A nanobody against an archaeal KH domain protein

The target is a KH domain-containing protein from Archaea, with this sequence: MKAPICNVCLKSDVLCSKCEEKLENGEISELEIEVSRTLKDLSSEYGSLRDSEILHVYDTENVVIIVTAEGDGAKVVGRSGEIVKKVAEEIDKSIRVVERSKDDRDVIKGLLSPAEVQSINTVFSPEGEYKKVVVSDEYEGKINLSEDEFEEIIEEITGTKYELSFE

The binder is a nanobody, which starts from this sequence: QVQLVESGGGLVQPGGSLRLSCAASGFDFGDYIDNWVRQPPGKGLEWVSWIYSLGGFTTYADSVEGRFTIIRDNDKKMVYLQMTSLKTEDTAVYYCARYDLFPPGGGKYHEGQGTQVTVSS

Backbone model:
């Protein structure tokens, strides 16, 4: 299993100097460490975790988002959701699993589920261009990420600026 | 209030095909993991397949991989199990089940009443 902290730190209660520096710099979070270690502990019981890669864990107001490498989402969810259920119970929070697909549209759909993305449009403004993600206004107030949370997370994952719009 | 209702079971010959349906009603807006599980005669529950609502994460039991396909239709609020190349070993009561990922600290697991599939010559 690969994670945002090194393999030695996954197995222990302490961080090496490199992982500790990442924590102090804000490159990783305490929740990210906790979730990574919880998944590592579960990997002794659940073989699907042993070849999975965890890229990021985001703490949001309403949901914790586990971002995996492409193809590893199901390995973290587990059969009938049994792995993600145990993680949710351990951290006492809601869990969402998203894969880092090469296609940003797949990542966006994962973050905004179950809201349906109607379109992604390039917008030109005096300050430059950005991409607008259009979702039906019937979903306004029903998505478990705020607009700010979505916009921060998608930019961090993709390197591209997206804005959420309800129409 | 929430309900899962399976249908589409029946008697089929070996090598045949069936499509099971699961109608979901009363569920709130949220993330779900939808499963098919089965109970063969005189045995315990055996997991068959699941689908996560996003991007089509799917996984299959080794015994059904390549023969069964799980499908989710969010507009119709339906989950399907398309079964092909059926074997006598596939004879079971098939249940759809839904795990709600949204509640903090772990969600609730919901099951339907089941539909009988019999594969016999």

The site takes in the target's R79–G81 loop, the helices on either side of it, and a second loop, D92–S94, that leads into the I95–E99 strand. Both chains are numbered sequentially, without an antibody scheme. All structures and effects described here come from a prediction model rather than measurement, and real binding may differ. Each mutant is compared with the parent sequence, meaning the best design up to that point.

As a result of F29M and G106S, predicted affinity holds about level. In CDR1, F29 rests against target P114, Y139 and K142, whereas methionine only grazes G141 and N144. In CDR3, position 106 loses a faint contact with target A88. Neither original contact seems essential, and the parent sequence stays.

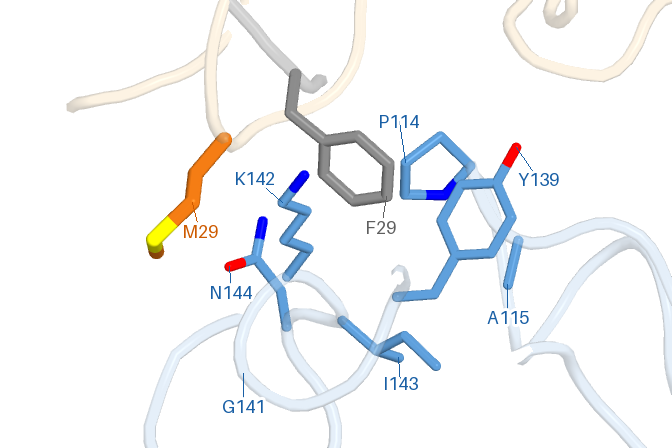
F29M is shown near target P114, Y139 and K142, with the old side chain gray, the new one orange and target residues blue. Here and below, any dashes link polar atoms that lie close in one sampled model; a bond that most other predictions lack is treated as absent in the text.

With L54Q and F57R applied, binding is presumably much reduced. In CDR2, L54 lies against target R96, G110 and S113, and F57 against G73 and E99. The mutant cannot be placed reliably, so its contacts are unknown, but exchanging two hydrophobic side chains for polar ones may spoil this packing.

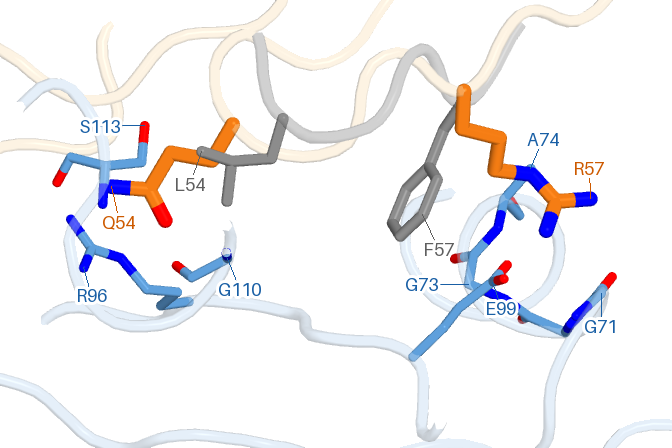
L54Q and F57R are laid onto the parent's pose near target G73, R96, E99 and S113.

Next to the parent sequence, the F102M and P104D mutant is predicted to bind about equally well. Methionine keeps the backbone hydrogen bond from position 102 to target S94, which needs no particular side chain. Contacts with target N144 and K93 disappear at little apparent cost. The changes are not kept.

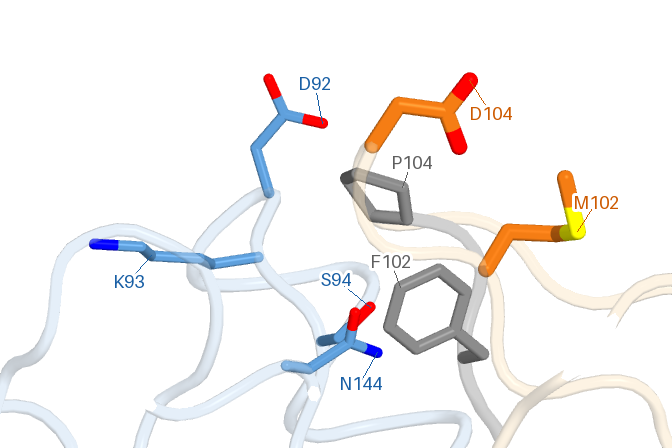
F102M and P104D appear beside target D92, K93, S94 and N144.

With I33V and Y99N installed, the nanobody is expected to prove a far superior binder. Valine retains the isoleucine's contact with target S80. At the base of CDR3, Y99 merely leans on target K85, while asparagine hydrogen bonds to both K85 and the S80 backbone. A short amide plausibly suits this polar spot better than a bulky ring, although the two changes are not tested apart. Elsewhere, binder P104 gains target A88 and D92, and binder F29 loses its packing. This mutant becomes the parent sequence.

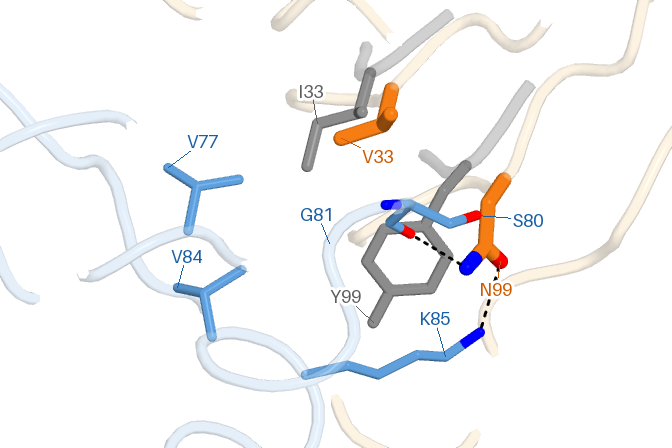
I33V and Y99N are shown with target S80, G81 and K85.

If D31W and Y52V are applied, modelled binding goes down sharply. Binder D31 forms a salt bridge with target R96, and binder Y52 covers target V77 and V97 while hydrogen bonding to the V97 backbone. No dependable pose emerges for the mutant, but tryptophan lacks the charge, and valine the reach and hydroxyl, that these contacts probably need.

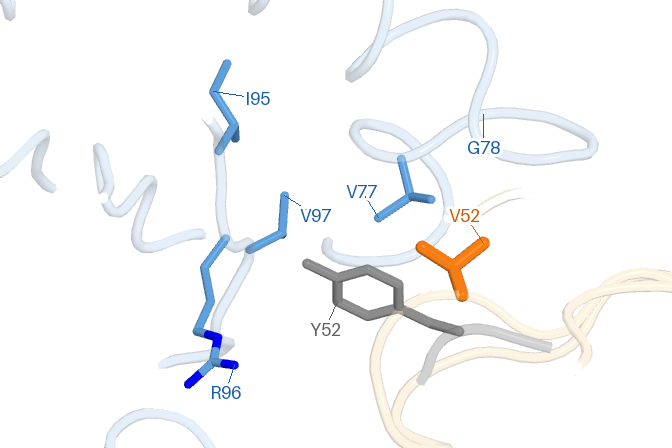
Y52V is laid onto the parent's pose near target V77 and V97.

The thing to know about T59V and G107V is that together they greatly weaken the predicted interaction. Position 59 skims target A74 before and after, and position 107 loses only a marginal contact with target K85, which hardly explains the result. Binder N35 and W50 also stop packing against target S80, and binder L54 against target R96, suggesting an indirect shift.

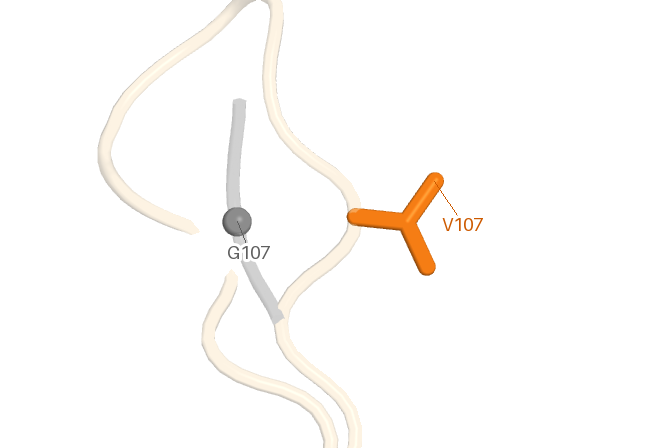
G107V is shown with the old binder laid onto the new pose and no target residue near enough to draw.

As a result of Y52M and P104H, computed affinity decreases steeply. Methionine still meets target V77 but gives up both the packing and the hydrogen bond at V97. Histidine gains a hydrogen bond to target D92 in place of the proline's broader contact. The binder also loses its salt bridge to target R96 and its hydrogen bond to K85, so the new bond probably cannot repay the losses.

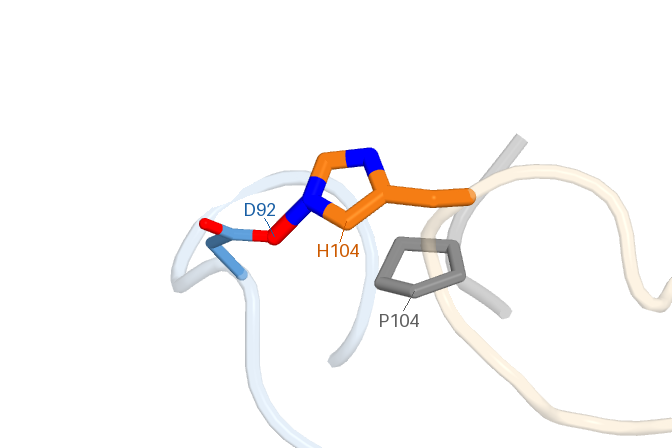
P104H is shown beside target D92, with the old binder laid onto the new pose.

With L101S and F102H applied, binding is predicted to be greatly reduced. In the parent sequence, these CDR3 residues sit against target V84 and S94, respectively. The mutant's placement is uncertain, though the loss of hydrophobic surface at adjacent positions is a reasonable explanation.

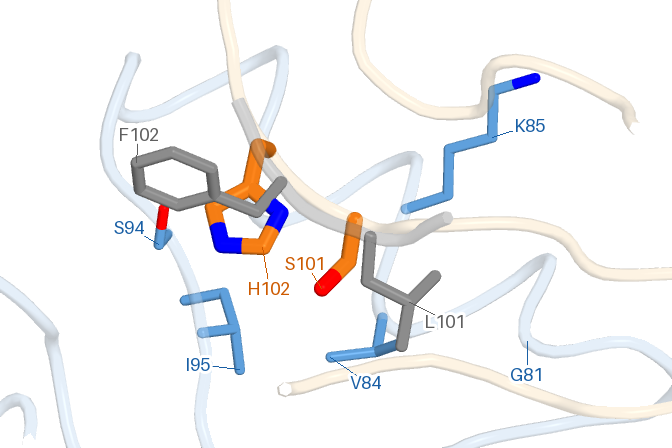
L101S and F102H appear with target V84, S94 and I95.

Next to the parent sequence, the P103Q and P104T mutant binds worse in the model. Position 103 only brushes target S94 either way. P104, however, fits against target A88, D92 and K93, while threonine makes just glancing contact with D92 and S94. Lost packing and a looser loop without its prolines may both contribute.

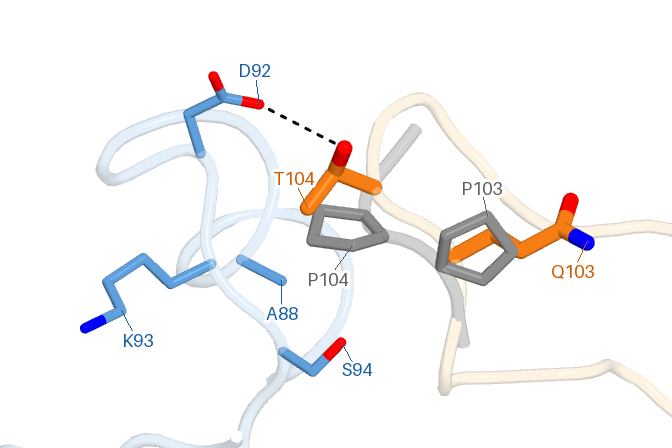
P103Q and P104T are shown near target A88, D92, K93 and S94.

With L54V and P104Y installed, the nanobody is expected to be a superior binder. The smaller valine preserves the hydrophobic contact with target R96, G110 and S113. Tyrosine leaves target A88 but lies along D92–S94, with a hydrogen bond to D92 and a backbone hydrogen bond to S94. Either change could supply the gain, and both enter the parent sequence.

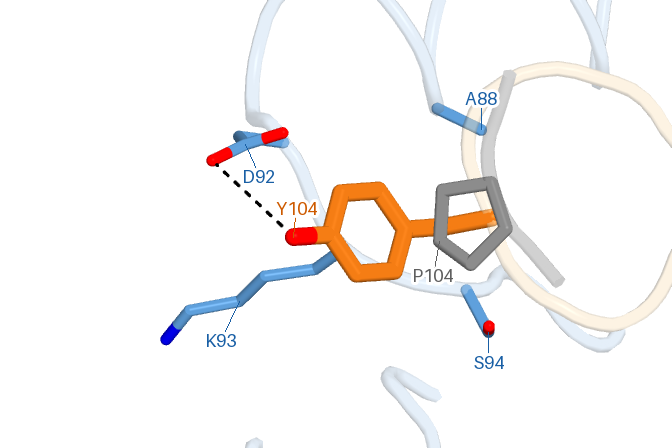
P104Y is shown with target A88, D92, K93 and S94.

If W50G and Y104P are applied, predicted binding goes up. W50, at the start of CDR2, spans target A74 and V77–S80, whereas glycine has no lasting contact. The restored proline trades the tyrosine's hydrogen bonds for renewed contact with target A88, and binder F102 gains target I95. The contacts do not readily explain the improvement; perhaps removing the large indole lets neighbouring loops settle. This mutant becomes the parent sequence.

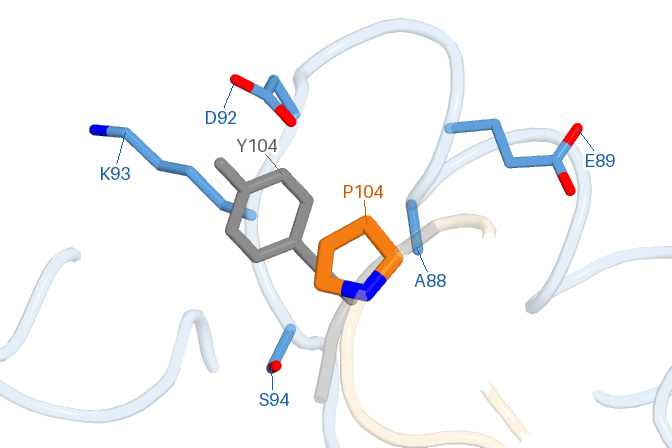
Y104P is shown with target A88, E89 and D92–S94.

The thing to know about D31F and G105S is that they severely weaken the modelled interaction. Phenylalanine touches target V63, I95, R96 and N144 but cannot form the salt bridge to R96. Binder F102 meanwhile loses target V63 and I95, as though the rings compete. Position 105 shifts a faint contact from target E89 to D92, and serine might also restrict the loop.

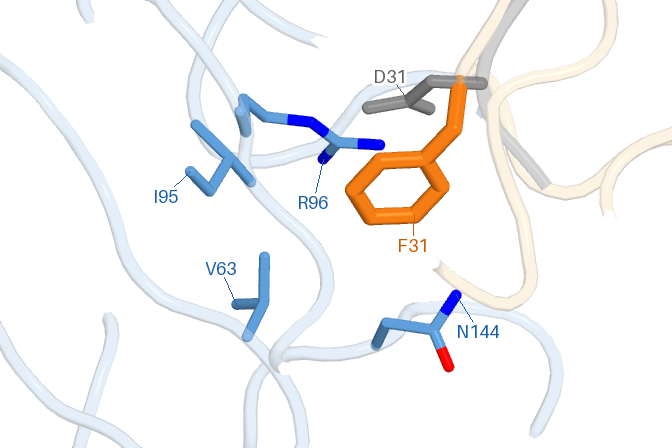
D31F appears among target V63, I95, R96 and N144.

As a result of Y52W and P104T, predicted affinity falls a long way. Tryptophan reaches target V77 and V84 but loses V97 and its backbone hydrogen bond, so an aromatic ring alone seems insufficient. Threonine again forfeits the proline's packing, scarcely reaching target D92, and the hydrogen bond from binder N35 to target S80 disappears.

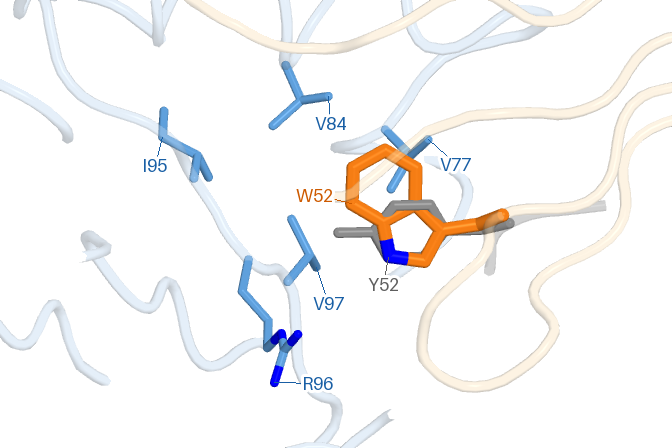
Y52W is shown near target V77, V84 and V97.

With N99Y and G105S applied, binding is presumably much reduced. Tyrosine once more rests on target K85 without the asparagine's hydrogen bonds, and binder F102 loses target V63 and I95. Position 105 grazes target E89 either way. This supports a preference for asparagine at 99, though the serine may share the blame.

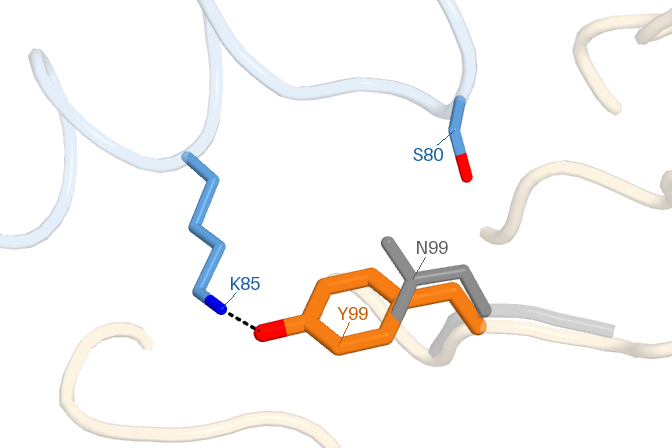
N99Y is shown beside target S80 and K85.

Next to the parent sequence, the D31F and V54A mutant is predicted to bind far worse. The salt bridge to target R96 again gives way to ring packing, and binder F102 again leaves target V63 and I95. Alanine keeps target R96 but appears too short to pack against G110 and S113. The repeated decline with D31F suggests that charge pairing is worth more here than added surface.

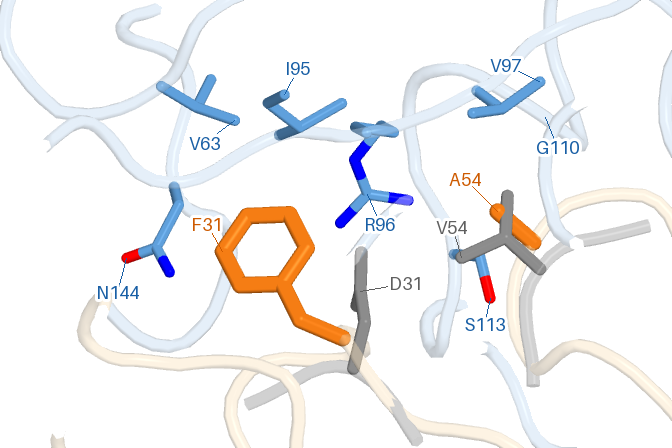
D31F and V54A appear with target V63, R96, G110 and S113.

With L101N and P104G installed, the nanobody is expected to prove a far inferior binder. Asparagine exchanges the leucine's contact with target G81 for V84, K85 and I95, even hydrogen bonding to the I95 backbone. Yet glycine loses the proline's packing and only skims target E89, binder F102 loses its hydrophobic partners, and binder N35 its hydrogen bond to target S80. A more flexible, rearranged CDR3 may outweigh the local gain.

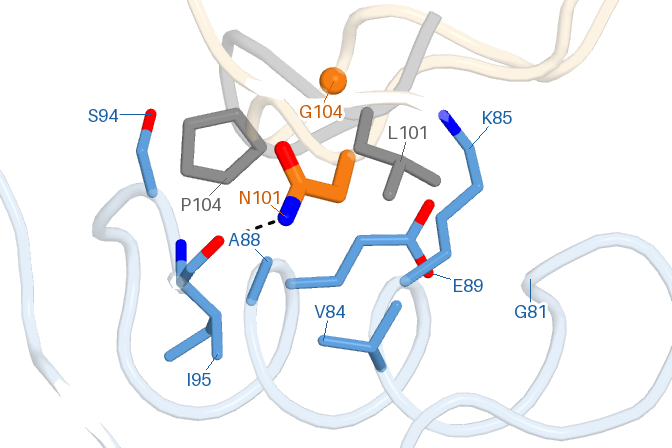
L101N and P104G are shown near target V84, K85, A88 and I95.

The best design overall carries I33V, W50G, L54V and Y99N, with proline back at 104. It is predicted to bind far better than the start, through a confidently modelled interface. Its sequence is: QVQLVESGGGLVQPGGSLRLSCAASGFDFGDYVDNWVRQPPGKGLEWVSGIYSVGGFTTYADSVEGRFTIIRDNDKKMVYLQMTSLKTEDTAVYYCARNDLFPPGGGKYHEGQGTQVTVSS

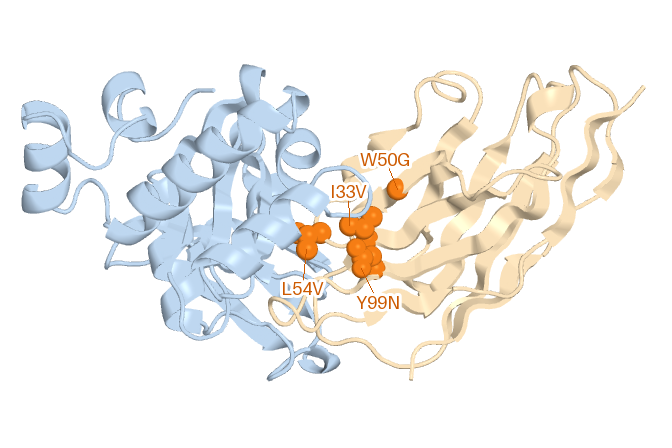
The whole final complex has the target in pale blue, the binder in pale orange and the side chains that differ from the start as orange spheres.

The predictions favor a binder that holds the target's strand with an aspartate at 31, paired with R96, and a tyrosine at 52, bonded to the V97 backbone. They favor asparagines at 35 and 99 for hydrogen bonds around target S80 and K85. Hydrophobic side chains at binder positions 54, 57, 101 and 102 supply the surrounding packing, while proline or tyrosine at 104 suits the target's D92–S94 loop. Large rings at 29 and 50 appear dispensable. Since the changes come in pairs, each preference is an inference, but the predictions argue against aromatic residues at 31 or 99, replacing Y52, making the hydrophobic positions polar, and disturbing the CDR3 glycines at 105 and 107.